The starting design was a 70-residue helical minibinder modelled against a putative metal-binding protein from Methanonatronarchaeaceae, or possibly one domain of it. No measured affinities support this account; the structures and outcomes are all predictions.

Target sequence: MREDLKKFEEAVEDVHEDFKRLSADEIVVSDWVRWKCKYGCKGYGKHFSCPPYAPTPTETRRLLKGYDKAYLFRFEDVETDSSYFKSGKETCYSPILDKEPNPEHLHHYFFEGVREVSEKMLRVERKAFLEGFYKAFSLHGLPCALCEECVIEELDPTDSVSERHCKNPSLMRPSMEGCGIDVFMTAENAGYDTAIFKSKEQEVVLYGLLLFD

Starting design: GLTDEQKAQAFRQMAAIETEEQLRAFGEALQESGKLEDFIKALQSMPHLNDKAEAVMDYLLKLLEEMEAQ

Backbone model:
């Protein structure tokens, strides 16, 4: 192991201990992931970190050619609003938003947990930059949680929508799946177990990806 | 396991479900082909599911539980 890489890993461990090393070619990019976002995600078109604003799978493959190293971070015990589990039937395992209306903001069951993950990922990205990895770039595992209400909801439907409208352009990062990254296949390549969540009491697991070279 | 093309087709088929009969046929096809767990796993990598995907997930988890109880 290179001495500068060992020093960097120690600094990363101070932020979050649970990560695995990857080469960039072990990151799985697949077109089907964007179909999952389009047909199955409540957040589609609602965040700059998500489709259609996030980089395409083709653009992501091009980005990855510029890197040879990555760390995949696993976040267990993510803060969630457990009231959904206590009020719902045992038929839903996924920690999906409460079926009661919540129209005032784009909060989701994981909002605070996602914010914490995003903050940690931005911190490790900064540490990589300060250690001389000037191309360091992170991708986060869920829709953006930087704002309680994304500016997309405020825009006139007739306006062109672009990342220029984002209130936090220096901090916003695309989601891994929004970019076409297959999170669970990538996690398995890193050596993580990606078992199905079969119980409502089981904690949600999130991932974050740091690219560097 | 499911190929990328099979996953994409499954998500399109899920989006087309309009009746309980179609939901059962979808789940039975996944079960009979041995792909039920693979598709549930594909859904669970996205915790922010829309209403239809949530209903499908609920049903498929019940089907998995029934299968494992056998």
């Amino acid at each position: 192991m290179r001495e500068d890489l060992k020093k960097f890993e120690e600094a990363v461990e101070d932020v979050h201990e649970d990560f695995k090393r990857l080469s960039a070619d072990e990151i799985v990019v697949s077109d089907w992931v964007r179909w999952k976002c389009k047909y199955g995600c409540k957040g589609y078109g609602k965040h700059f970190s998500c489709p259609p604003y996030a980089p395409t799978p083709t653009e992501t493959r091009r980005l990855l050619k510029g890197y040879d190293k990555a760390y995949l971070f696993r976040f267990e015990d993510v803060e969630t609003d457990s009231s959904y589990f206590k009020s719902g039937k045992e038929t839903c395992y996924s920690p999906i938003l409460d079926k009661e209306p919540n129209p005032e903001h784009l909060h989701h069951y994981f909002f605070e947990g996602v914010r914490e993950v995003s903050e940690k990922m931005l911190r490790v990205e900064r540490k990589a930059f300060l250690e001389g990895f000037y191309k360091a770039f992170s991708l986060h595992g869920l829709p953006c949680a930087l704002c309680e209400e994304c500016v997309i909801e405020e825009l006139d439907p007739t306006d062109s929508v672009s990342e220029r409208h984002c209130k936090n352009p220096s901090l916003m990062r695309p989601s891994m799946e929004g970019c076409g990254i297959d999170v669970f296949m990538t996690a398995e390549n890193a050596g993580y177990d990606t078992a199905i969540f079969k119980s409502k009491e089981q904690e949600v697991v999130l991932y974050g990806l740091l690219l560097f070279d | 396991g499911l190929t990328d093309e099979q996953k994409a087709q499954a998500f399109r088929q899920m989006a087309a479900i309009e009746t309980e009969e179609q939901l059962r046929a979808f789940g039975e096809a996944l079960q009979e082909s041995g792909k039920l767990e693979d598709f549930i796993k594909a859904l669970q990598s996205m915790p922010h599911l829309n209403d239809k995907a949530e209903a499908v997930m609920d049903y498929l988890l019940k089907l998995l539980e029934e299968m494992e109880a056998q």

The binder's first helix lay along the target's W32, W35, K36 and Y39. Its third helix rested against the target's F184, T194 and I196 and made hydrogen bonds to K36 and E177. The following loop, binder residues 46 to 50, ran beside the target's Y39 to K42 and reached F110, L142 and P143. In the fourth helix, binder E68 formed a salt bridge with the target's K198.

Trial 1 introduced K41H in the third helix, and predicted binding improved. Like the lysine, the histidine lay against the target's F184, T194 and I196 and hydrogen-bonded to T194, but it gave up a salt bridge with E188. No new contact explained the gain, though a compact ring may suit this partly hydrophobic patch better than a flexible, charged chain. This variant became the current lead.

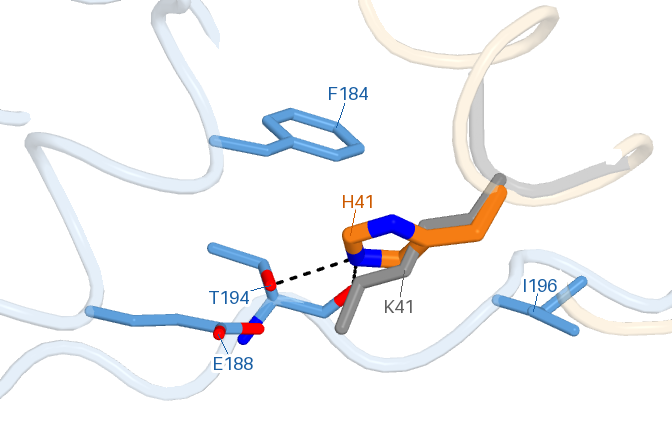
K41H beside the target's F184, E188, T194 and I196, with the old side chain gray, the new one orange and target residues blue. The close-ups each come from a single predicted structure, whose polar contacts are dashed; some don't hold up in repeat predictions, and the text doesn't count them.

Trial 2 paired A8S with H48F, a change predicted to be neutral for affinity. In the first helix, serine only grazed the target's W32 and W35, where alanine had nestled. In the loop, phenylalanine kept the backbone hydrogen bond to the target's K42 and added contacts with G43, L106, H107 and L142. Neither mutation was kept.

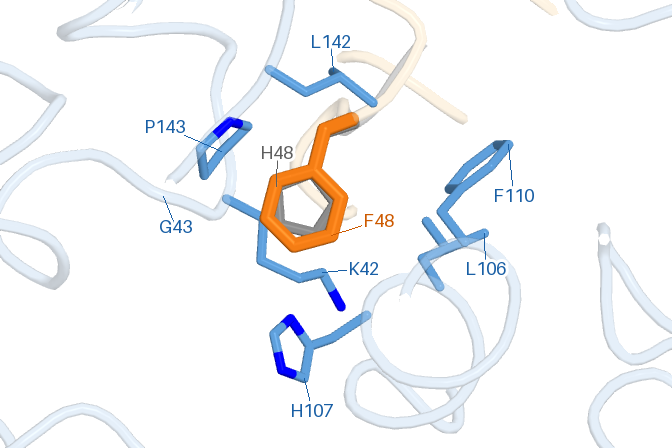
H48F among the target's K42, G43, L106, H107, L142 and P143.

Trial 3 made H48F alone, leaving the modelled binder no more or less sticky. The ring now added the target's C41, G43 and F110 to its neighbours, while binder S45 lost its hydrogen bond to E177. Touching more residues was evidently not enough, and the current lead stayed.

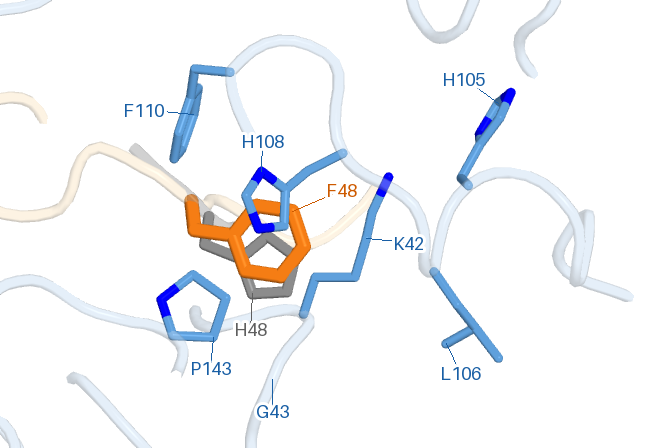
H48F near the target's K42, G43, F110 and P143.

Trial 4 combined H48F with D58E, and the binder was predicted to perform like the current lead. The phenylalanine again reached the target's F110, and the bond from binder S45 to E177 was again missing. In the fourth helix, the longer glutamate left the target's T91 and merely brushed G88 and C92. Both mutations were set aside.

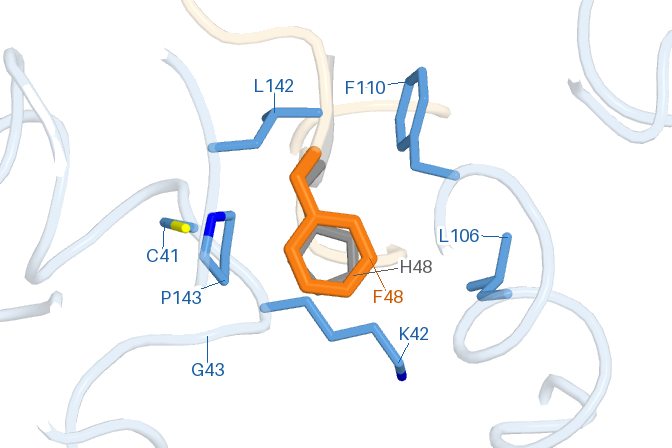
H48F beside the target's K42, G43, F110 and P143.

Trial 5 made A8S and M46S, and the variant was predicted to bind better than the current lead. Binder S8 kept contact with the target's W35 but not W32. The loop methionine had lain against the target's K36, G40 and C41, whereas serine only skimmed K36, L142 and E177. Elsewhere, binder F11 gained contact with W35, M14 met Y39, and the backbone of L43 hydrogen-bonded to K36. Removing bulk may have let these neighbours settle closer, although neither mutation was tested alone. Both were carried forward.

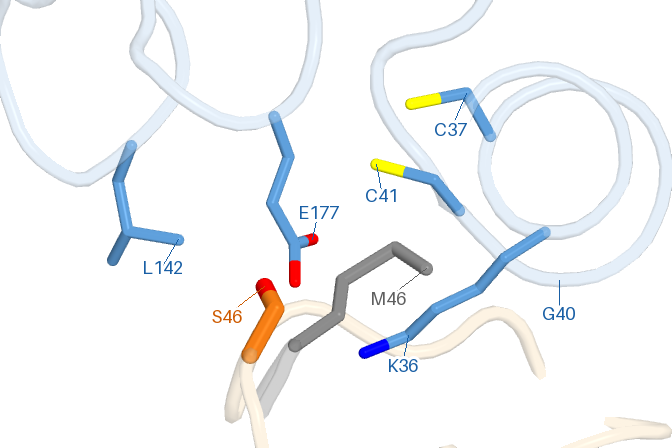
M46S near the target's K36, G40, C41, L142 and E177.

Trial 6 evaluated S45Q with H48F, and this binder was expected to bind as strongly as the current lead. Glutamine kept the hydrogen bond to the target's E177 and reached the backbone of V183 and F184, but lost serine's bond to K36, as did the backbone of binder A42. The phenylalanine exchanged the target's C41 for G43. Gains and losses may have cancelled, and neither mutation was retained.

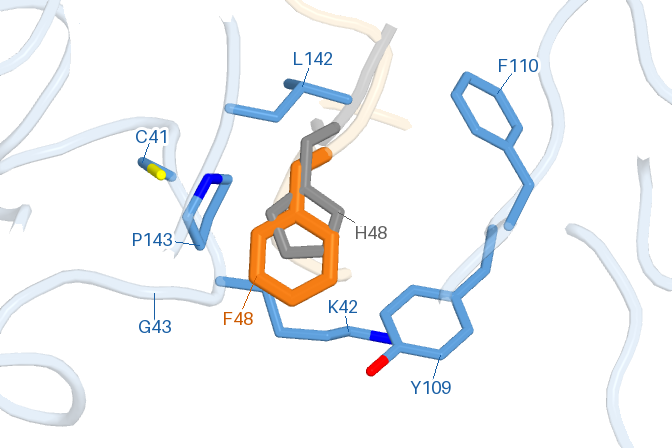
H48F among the target's C41, K42, G43, L142 and P143.

After L23P and E54Q in trial 7, predicted binding deteriorated. Binder position 23 made no stable target contact either way, but proline could have strained the second helix, since it cannot donate a backbone hydrogen bond. Neutralising E54 removed a salt bridge with the target's K200, and binder F11 and M14 lost W35 and Y39, respectively. Either mutation could have been responsible, and both were dropped.

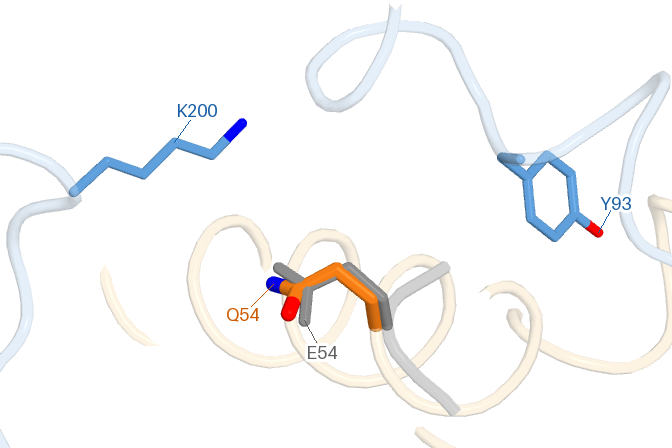
E54Q beside the target's Y93 and K200.

Trial 8 joined A15Q with D58F, a change predicted to reduce affinity. Glutamine still touched the target's Y39, while phenylalanine replaced a salt bridge to K200 with simple contact. The same F11 and M14 contacts disappeared. Crowding in the first helix or the missing charge might have accounted for the decline, and the current lead stood.

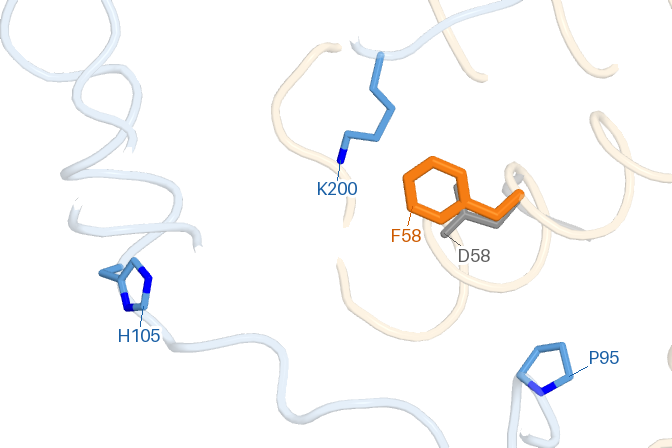
D58F near the target's P95, H105 and K200.

In trial 9, M14V and T19V made the modelled binder far less sticky. The binder adopted a different pose, with position 14 against the target's F129 instead of Y39, while loop position 19 still had no lasting contact. Valine is shorter than methionine and less favorable in helices, which may have unsettled the first helix, but the two effects were not separated. The pair was discarded.

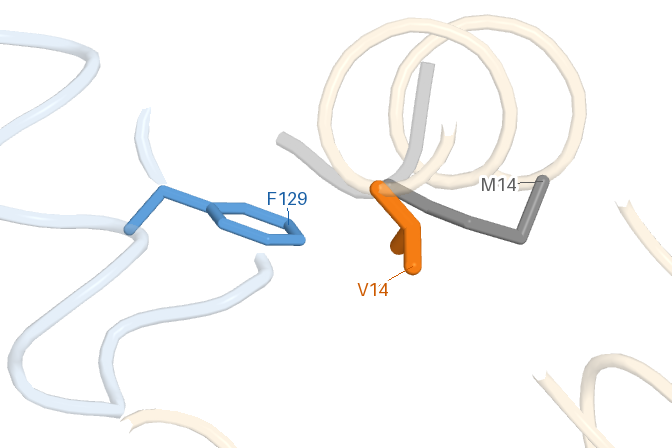
M14V beside the target's F129, with the old binder superimposed on the variant's pose.

Trial 10 assessed R12A with H48F, and the binder was predicted to outperform the current lead. Alanine preserved contact with the target's W35 without arginine's long, charged chain, and it is well suited to a helix. Phenylalanine kept the K42 backbone bond and the P143 contact, but traded C41 and L142 for F110 and V114, a plausible hydrophobic home for the ring. Earlier H48F variants had brought no gain, so R12A or the combination may have mattered, though R12A was never isolated. Both entered the current lead.

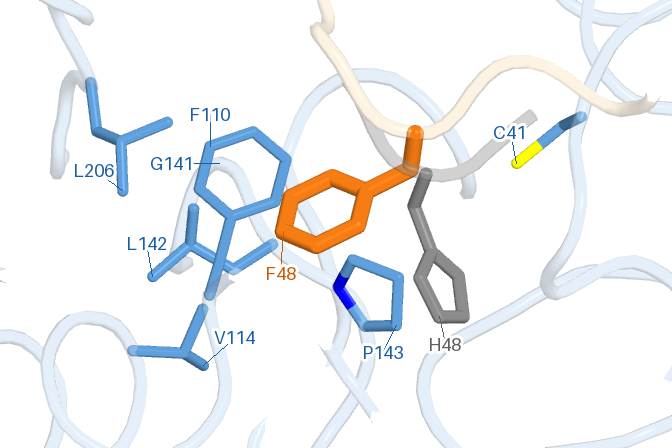
H48F among the target's C41, F110, V114, L142 and P143.

The trial 11 variant, with I40L and E68A, was predicted to bind no differently from the current lead. Leucine covered the target's I196 as isoleucine had, consistent with a similar hydrophobic shape. Alanine gave up the salt bridge with the target's K198. Neither was adopted.

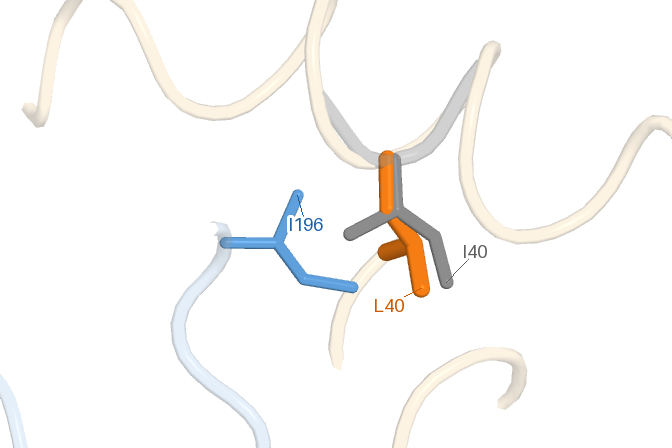
I40L against the target's I196.

Trial 12 evaluated I40N with N50W, and this binder was expected to bind much more weakly. It could not be placed reliably on the target, so its new contacts were unknown. The mutations replaced a hydrophobic partner for the target's I196 with a polar one, and put a bulky ring where asparagine had hydrogen-bonded to the backbone of Y39 and G40. Either could have been disruptive, and both were rejected.

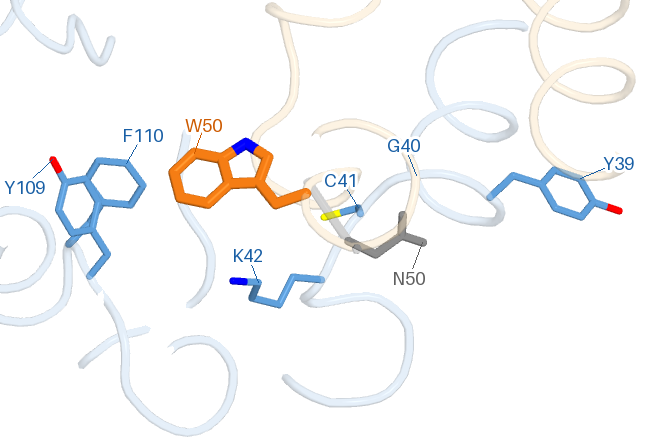
N50W near the target's Y39, G40, C41 and K42, with the variant superimposed on the earlier design's pose.

With S46A and P47N in trial 13, predicted binding deteriorated sharply. Alanine sat against the target's K36. Asparagine hydrogen-bonded to the backbone of the target's V205 but lost proline's contacts with F110 and L206, and binder L43 lost its bond to K36. Proline's rigid, nonpolar ring may have both shaped the loop and filled this patch, though S46A could have contributed. The current lead was unchanged.

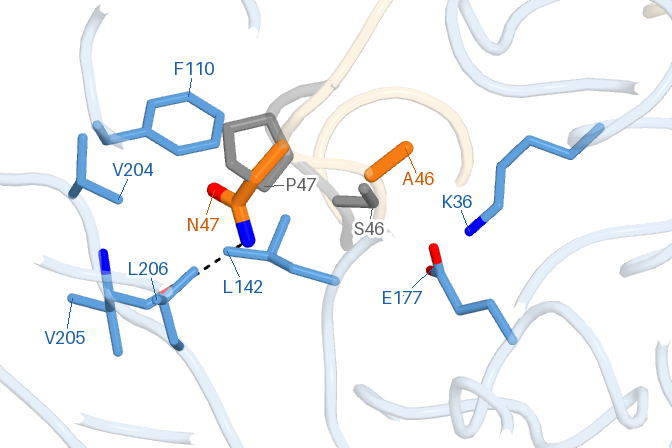
P47N and S46A near the target's K36, F110, V205 and L206.

Trial 14 tested E68A alone, and it was predicted to be neutral for affinity. The salt bridge with the target's K198 vanished without evident cost, perhaps because a charge pair near the end of a chain is largely exposed to water. This also suggested that I40L had been harmless in trial 11. E68A was not kept.

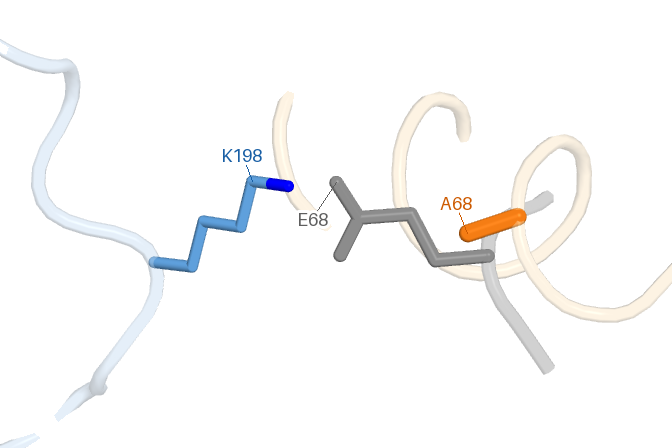
E68A beside the target's K198.

In trial 15, A15I and I17M left the modelled binder much less sticky. Isoleucine still met the target's Y39, and the loop methionine just brushed I96. Binder K7 gained a salt bridge with D182 and F11 reached Y39, but A12 lost W35, A42 lost W32 and P47 lost L206. A branched side chain at 15 may have shifted the first helix, though I17M could equally have been at fault. Both were dropped.

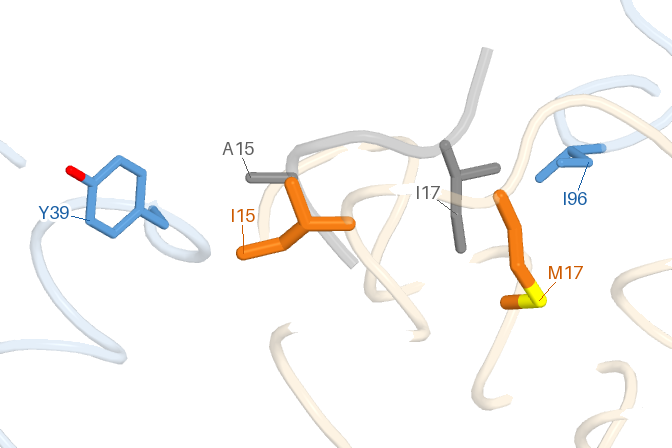
A15I and I17M with the target's Y39 and I96.

Trial 16 assessed I17M with E18W, and the binder was predicted to underperform the current lead by a wide margin. Neither loop position had held the target before, and afterwards only the tryptophan grazed the target's S94. The contacts did not explain the loss. Since both I17M variants fared badly, the isoleucine might have supported the binder's own fold, but that remained untested. Neither mutation was kept.

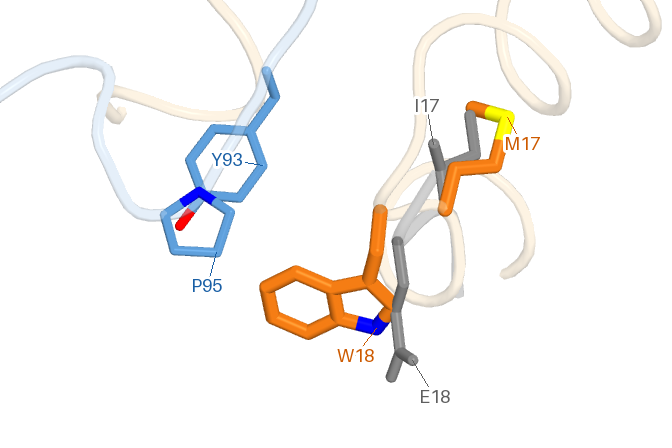
E18W and I17M near the target's Y93 and P95.

The best design overall came from trial 10 and carried A8S, R12A, K41H, M46S and H48F. Its interface was modelled with confidence, and it was predicted to bind far better than the starting design.

Final design: GLTDEQKSQAFAQMAAIETEEQLRAFGEALQESGKLEDFIHALQSSPFLNDKAEAVMDYLLKLLEEMEAQ

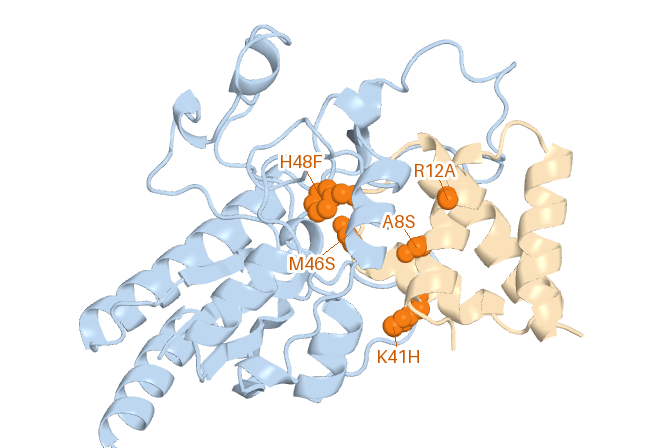
The whole final complex, with the target pale blue, the binder pale orange and side chains that differ from the start shown as orange spheres.

The predictions favored a first helix lying close along the target's W32, W35, K36 and Y39, with phenylalanine at binder position 11 and small residues at 8, 12 and 15. In the third helix, they favored isoleucine or leucine at 40 against the target's I196, and histidine at 41 against F184 and T194. Binder Q44 and S45 supplied hydrogen bonds to the target's F197, K36 and E177. The preferred loop had serine at 46, proline at 47 against the target's F110 and L206, and asparagine at 50 bonding to the backbone of Y39 and G40. Phenylalanine at 48 fitted beside F110 and V114, but accompanied a gain only when paired with R12A.

The salt bridges to the target's E188 and K198 appeared dispensable, whereas both variants that neutralised E54 or D58 beside K200 fared worse. The predictions also argued against enlarging binder position 15 or 50, making 40 polar, replacing M14, I17 or P47, and putting proline in the second helix. All of these cautions came from paired mutations, so none could be assigned to a single residue with certainty.